Side-chain recognition between an antibody Fv and a DUF1798 family protein

The target was a DUF1798 family protein from Bacillaceae: MADVIQTLTSYLHKENEKALRRLEERLQEEGYEPNFFGEVKPYVDEFYPKKDEWQELCKEWIKEEKPKYIAPNQIDSTEENLNNVVLQSFYTDTKVKRFKQMYQANKYVLESILTYKEKGNESI

The starting Fv, with VH and VL each numbered sequentially: VH: QVQLVQSGAEVKKPGASVKVSCKASGYTFISYAIHWVRQAPGQGLEWMGRIFPRSGYTKYAPRLQDRVTMTRDTSTSTVYMELSSLRSEDTAVYYCARLENTSPVYWGQGTTVTVSS VL: DVVMTQSPLSLPVTLGQPASISCKSSQSLNHSSRGTDLNWFQQRPGQSPRRLIYWASIRDSGVPDRFSGSGSGTDFTLKISRVEAEDVGVYYCMQNRQTPWTFGQGTRLEIK

Folding the sequences together gives this model.
Amino acid sequence: MADVIQTLTSYLHKENEKALRRLEERLQEEGYEPNFFGEVKPYVDEFYPKKDEWQELCKEWIKEEKPKYIAPNQIDSTEENLNNVVLQSFYTDTKVKRFKQMYQANKYVLESILTYKEKGNESI
Amino acid sequence: QVQLVQSGAEVKKPGASVKVSCKASGYTFISYAIHWVRQAPGQGLEWMGRIFPRSGYTKYAPRLQDRVTMTRDTSTSTVYMELSSLRSEDTAVYYCARLENTSPVYWGQGTTVTVSS
Amino acid sequence: DVVMTQSPLSLPVTLGQPASISCKSSQSLNHSSRGTDLNWFQQRPGQSPRRLIYWASIRDSGVPDRFSGSGSGTDFTLKISRVEAEDVGVYYCMQNRQTPWTFGQGTRLEIK
């Protein structure tokens, strides 16, 4: 099996970075109004299924492989925070401090999984 | 345009198995889960489970988990639902569905499965 | 399992008059990151279900604006402001807050 967890985690890491960049750009645009049906909805329609698959696979992986320093509650928190970060990044009334806290928490967990997968590939 | 096309009607005896197919087109098959929902005659809707075509990972309704198996063939963009040890109460129309915005919006045409002596 | 209870189960309505369908869940359907996990479906005779409303209040494209959804937590309502002949069918609420996903019993809307 190709490492689907590594692939989806890399995707979500990029989506987390895109969300921060999107919010910062939107905050600099006067008069910007998000287009829910033309912009937000198509975006989240592609994002949500991949995030949902990632959550289920990671929880199974943790149950079976018991990786150090990665727990199921971190997966659940990251899923919820990714939903928030991606959706909120389209709106200029977002509370930026809370957004960046979620972004950093997401980044930490996603990079921890990627590092674990890379280290495991090097170990024999 | 997203389209889900299911296999034809089935008549089975109690104790047999049935395998229903759902062929997807008009979108990236591996990027979206396929859910299965059934409806007994004159009754409401019952969620059976779902499969992620990319990974093949499944989740089933607890009432059915001992008898249902979902699989996929990515080369044909097709999902299969197999229900074993059929009983008369399994008589139903079986639907496959794809989500948008976290809930089902694209539905197959339905496959009637009749279980009778 | 989350139990979904619809009322009424049978709803005869005069053309052009409003209709209202209630759906109650045994647990809160609120979701902190995407709103409320409550959906409304219409099923016309002999057809597959059609989604009308998702996230409790968001109408799908192509669904007439005479349909509206409201509610949060455990109490939800689908309203049709002026019933038309094409609205005949069975209406289902569904929760997707947790698996197994569950549907209400259905409300049969008929023209008097």

All structures and binding effects described here were computed, and none was tested by experiment.

1. The first candidate paired VH S55N with VH N101R, and predicted binding was greatly reduced relative to the starting design. VH S55 had hydrogen-bonded to target E53 while resting against target V4 and L57, and VH N101 had hydrogen-bonded to target K41 and D45. The variant could not be placed reliably on the target. Crowding at VH 55 or repulsion between the arginine and target K41 may have contributed, but the two mutations could not be judged separately.

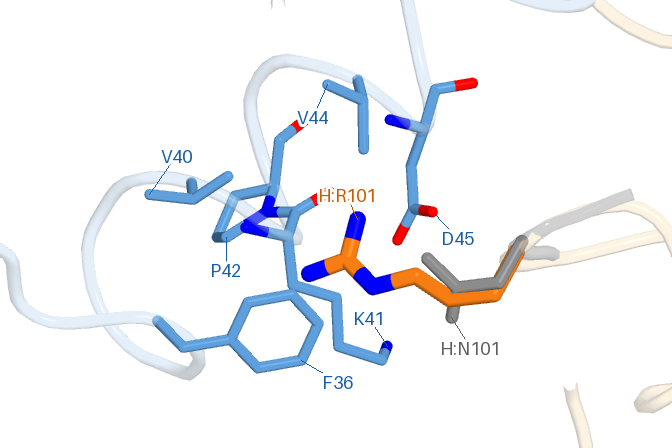
VH N101R overlaid on the earlier design's pose near target K41, V44 and D45, with the old side chain gray, the new one orange and target residues blue. Only one of the repeated predictions is pictured each time, with dashes for its possible hydrogen bonds; a bond that most other predictions lack is treated as absent in the text.

2. VL S33F, in CDR-L1, also reduced predicted binding sharply. The serine had lain against target N83 and formed a hydrogen bond with it. A phenyl ring needs much more room and has no hydroxyl to offer an amide, which suggested a poor match to this polar patch, although the model gave no dependable position for the ring.

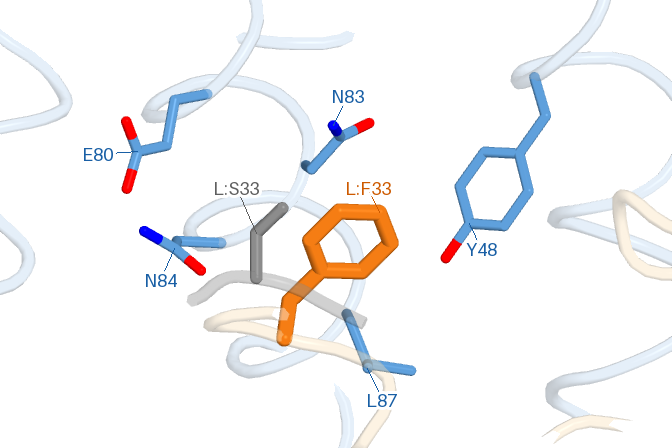
VL S33F beside target E80, N83, N84 and L87.

3. With VL S33Y, predicted binding was reduced, though less severely than with phenylalanine. The binding geometry was again uncertain, leaving it unclear whether anything replaced the serine's bond to target N83. Tyrosine's hydroxyl may have suited the polar surroundings somewhat better, but both results argued against an aromatic ring here.

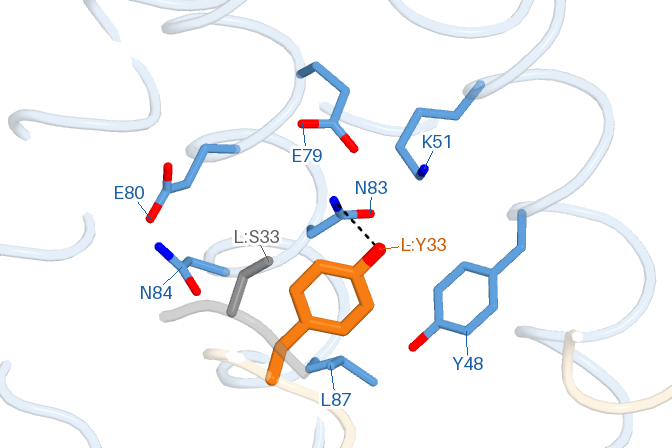
VL S33Y among target Y48, E80, N83, N84 and L87.

4. The single mutation VH S55T greatly reduced predicted binding, and the starting design remained the incumbent. This CDR-H2 serine had engaged target E53 through both backbone and side chain. Threonine retains a hydroxyl, so its extra methyl group may have fitted badly near target V4 and L57. No trustworthy model of the complex was available to confirm this.

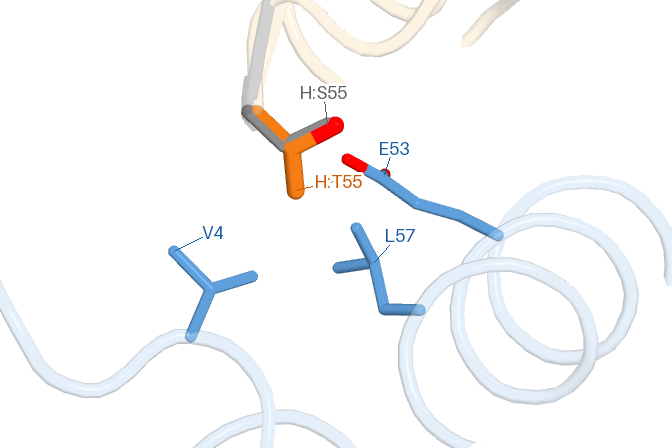
VH S55T overlaid on the earlier design's pose, with target V4, E53 and L57.

5. VL G35S greatly improved predicted binding and was carried forward. Neither the glycine nor the serine touched the target consistently in this comparison, so direct contact did not explain the gain. The neighboring VL R34 came to lie against target L87 and Y91, and VH N101 against target D45, while VL S33 lost its packing with target N83. Serine allows fewer backbone conformations than glycine and may have steadied CDR-L1 in a useful shape.

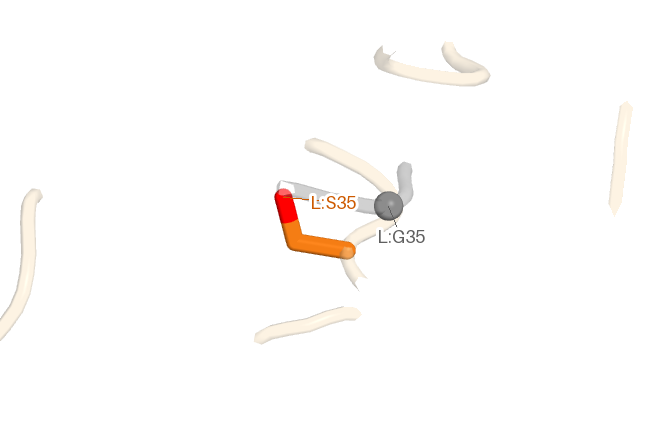
VL G35S, with no target residue near enough to be drawn.

6. Combining VH E100R with VL S32T caused a large reduction in predicted binding against the new incumbent. VH E100 had formed a salt bridge with target K41, despite lying near the acidic target D45, and VL S32 had hydrogen-bonded to target E80. Placing a positive charge beside the lysine was a plausible cause. However, the new contacts could not be assigned with confidence, and the threonine may have shared the blame.

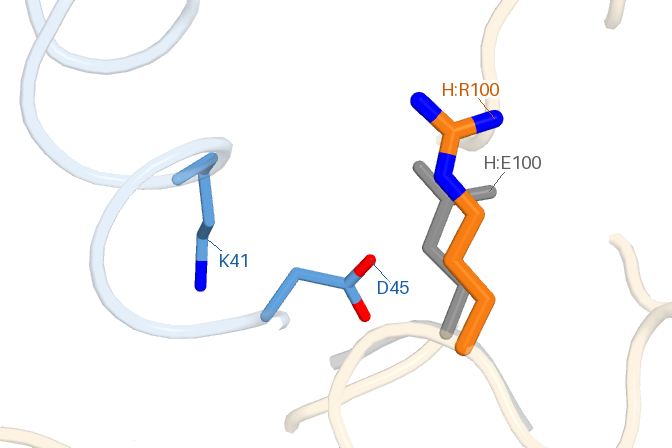
VH E100R with target K41 and D45.

7. Predicted binding was reduced by VL H31R. The histidine had only grazed target N83, whereas the arginine formed a salt bridge with target E79, so the contacts alone did not account for the loss. An exposed ion pair can fail to repay the cost of shedding water and immobilizing a long side chain, and that may have applied here.

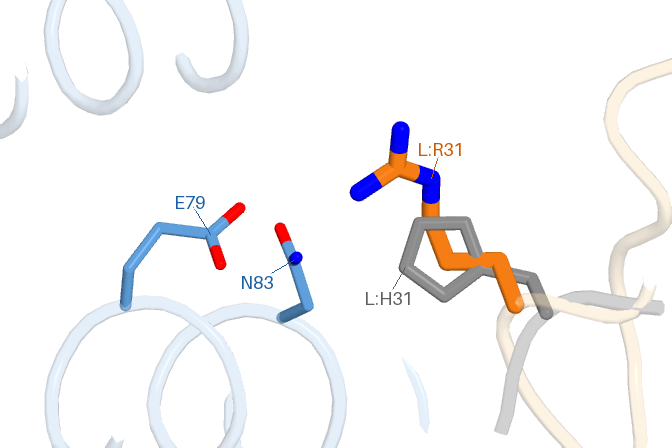
VL H31R near target E79 and N83.

8. VH P104E, in CDR-H3, improved predicted binding by a large margin and gave the next incumbent. The proline had made no persistent contact, while the glutamate formed a salt bridge with target K41, close to target D45. VH E100 gave up its own bridge to that lysine and settled against target P49, near target D52. VH N101 gained packing with target Y48, and VH Y32 and R98 lost their polar bonds to target D45. With so much rearranged, the benefit could have come from the added negative charge, from releasing the proline's backbone constraint, or from both.

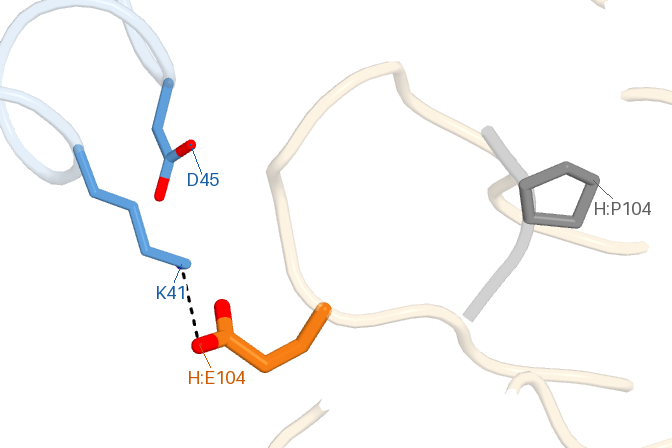
VH P104E with target K41 and D45, the previous binder overlaid on the new pose.

9. The candidate carrying VH S55R showed reduced predicted binding. Arginine still touched target V4 but lost the serine's hydrogen bonds to target E53 and its contact with target L57. Nearby, VH Y57 and K59 both lost their hold on target E56. Together with the threonine result, this suggested a site that needed a small hydroxyl-bearing side chain for CDR-H2 to sit closely against the helix.

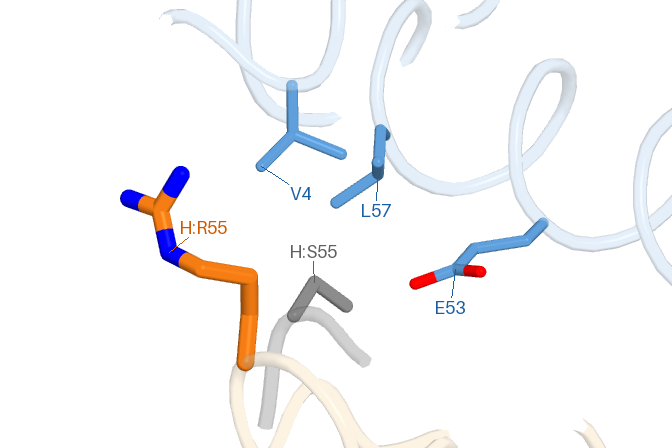
VH S55R beside target V4, E53 and L57.

10. VH T58A and VH N101T together improved predicted binding, and both were retained. VH 58 had no lasting target contact before or after, and threonine at VH 101 lay against target Y48 as asparagine had. The new packing appeared further along CDR-H3, between VH T102 and target V44 and between VH S103 and target D45, while VL I58 lost contact with target F36. The loop may have become better seated, but neither mutation could be credited alone.

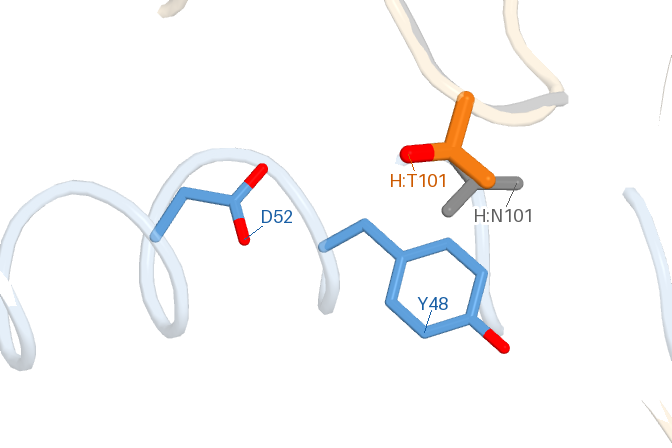
VH N101T with target Y48 and D52.

11. VH E104D left predicted binding essentially unchanged, and the incumbent kept its glutamate. The shorter aspartate scarcely reached target K41, losing the salt bridge but also the close approach to the like-charged target D45. These effects may have canceled. Alternatively, the earlier gain at this position may have owed more to removing proline than to any particular ion pair.

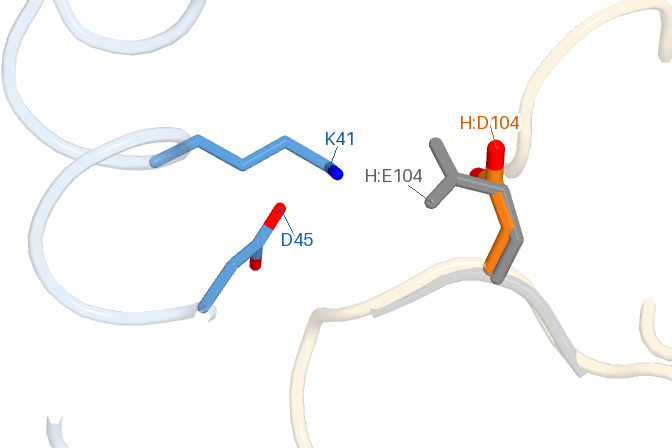
VH E104D near target K41 and D45.

12. When VH S31R was combined with VL S35D, predicted binding was reduced. VH S31 had only brushed target P49, and the arginine formed a salt bridge with target E46. VL S35 by now hydrogen-bonded to target N83; aspartate kept that bond, added one to target Y48 and touched target L87. Against these gains, VL R97 lost its salt bridge with target E80, and VH E100 its packing with target P49. Those losses, or the cost of confining a carboxylate beside leucine, may have outweighed the new bonds, though neither mutation was examined alone.

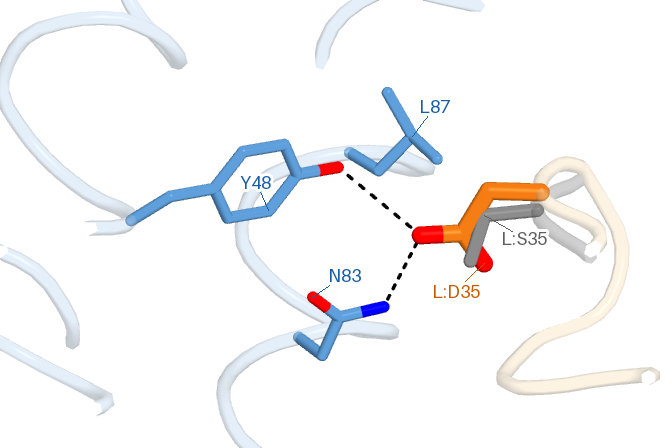
VL S35D among target Y48, N83 and L87.

13. Predicted binding was about the same with VH R54L, which was not adopted. Leucine preserved the arginine's packing against target V4 and E53 but could not reproduce its salt bridge to the latter. The useful part of the arginine therefore seemed to be its hydrocarbon stem, with the charge adding little on balance.

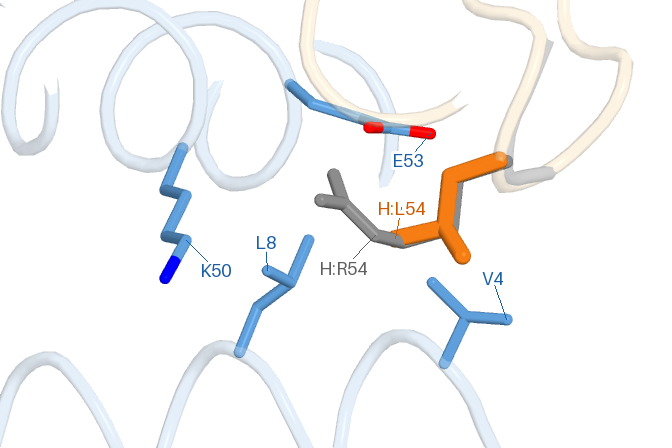
VH R54L with target V4, L8, K50 and E53.

14. VH T101K made no appreciable difference to predicted binding, so threonine stayed. Where threonine had packed against target Y48, lysine made only glancing contact with target Y48 and D52, and the bridge from VL R97 to target E80 disappeared. The contacts did not explain why these losses were tolerated, but the result suggested that neither interaction was essential.

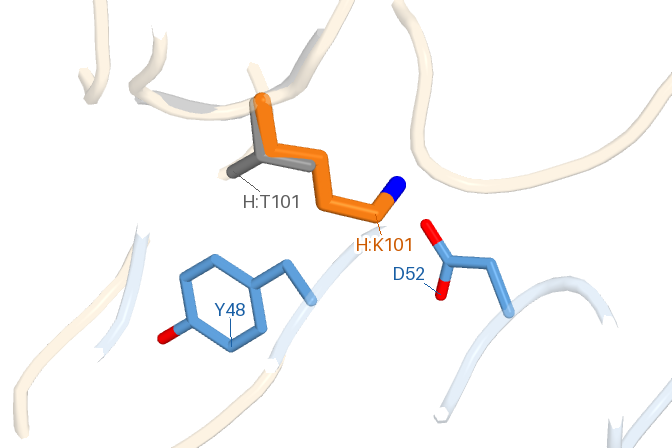
VH T101K beside target Y48 and D52.

15. With VL S32Q, predicted binding was effectively unchanged, and the incumbent stood. Glutamine exchanged the serine's packing against target N83 and N84 for a hydrogen bond to target N84. VL H31 switched its hydrogen bond from target E79 to E80, and VL S33 lost one to target Q88. This polar surface appeared to offer alternative bonding arrangements of similar value.

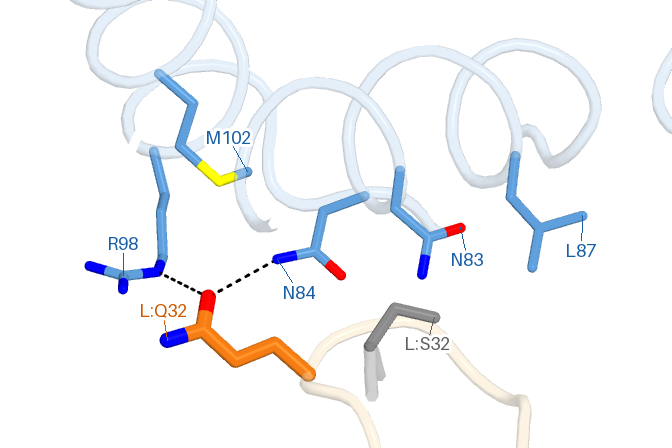
VL S32Q near target N83, N84 and L87.

The best design overall was candidate 10, which carried VH T58A, N101T and P104E together with VL G35S. Its predicted binding was greatly improved over the start, and its interface was modeled with confidence.

Its sequence was: VH: QVQLVQSGAEVKKPGASVKVSCKASGYTFISYAIHWVRQAPGQGLEWMGRIFPRSGYAKYAPRLQDRVTMTRDTSTSTVYMELSSLRSEDTAVYYCARLETTSEVYWGQGTTVTVSS VL: DVVMTQSPLSLPVTLGQPASISCKSSQSLNHSSRSTDLNWFQQRPGQSPRRLIYWASIRDSGVPDRFSGSGSGTDFTLKISRVEAEDVGVYYCMQNRQTPWTFGQGTRLEIK

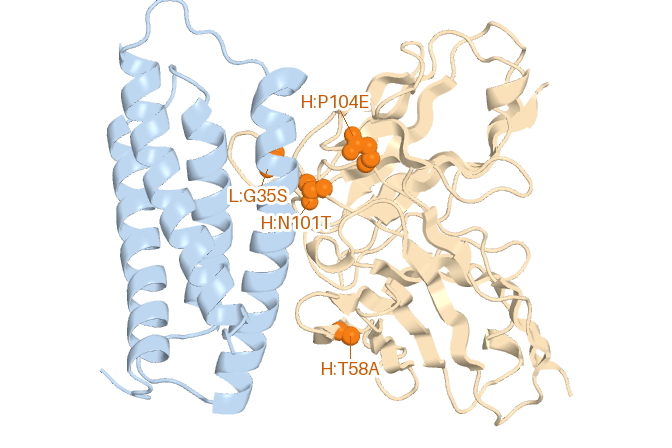
The final complex, with the target pale blue, the binder pale orange and the side chains that differ from the start shown as orange spheres.

The predictions favored a binder that engaged three mainly helical patches of this target. At the acidic patch around target E53 and E56, they favored serine at VH 55, with the aromatic VH F52 and Y57 lying along the helix and the basic VH R50 and K59 paired with target E56. Those four supporting residues were never varied, so their roles rested on modeled contacts alone. VH 54 accepted either arginine or leucine against target V4.

Along target K41 to P49, the favored CDR-H3 had an acidic residue instead of proline at VH 104, and small polar residues at VH 102 and 103 bonding to target D45. Threonine or lysine served at VH 101, with alanine present at VH 58, and VL W55 supplied an aromatic surface for target F36, Y48 and L87.

Around target N83 and N84, the predictions favored serines at VL 33 and 35, both hydrogen-bonded to the target in the final model, while VL 32 had room for glutamine. They disfavored aromatic rings at VL 33, glycine at VL 35, arginine at VL 31, and threonine or arginine at VH 55. Arginine at VH 31, 100 or 101 and aspartate at VL 35 were suspect only as members of unfavorable pairs. An added salt bridge was by itself a poor guide to predicted binding, which seemed to depend more on letting the loops fit closely against the target.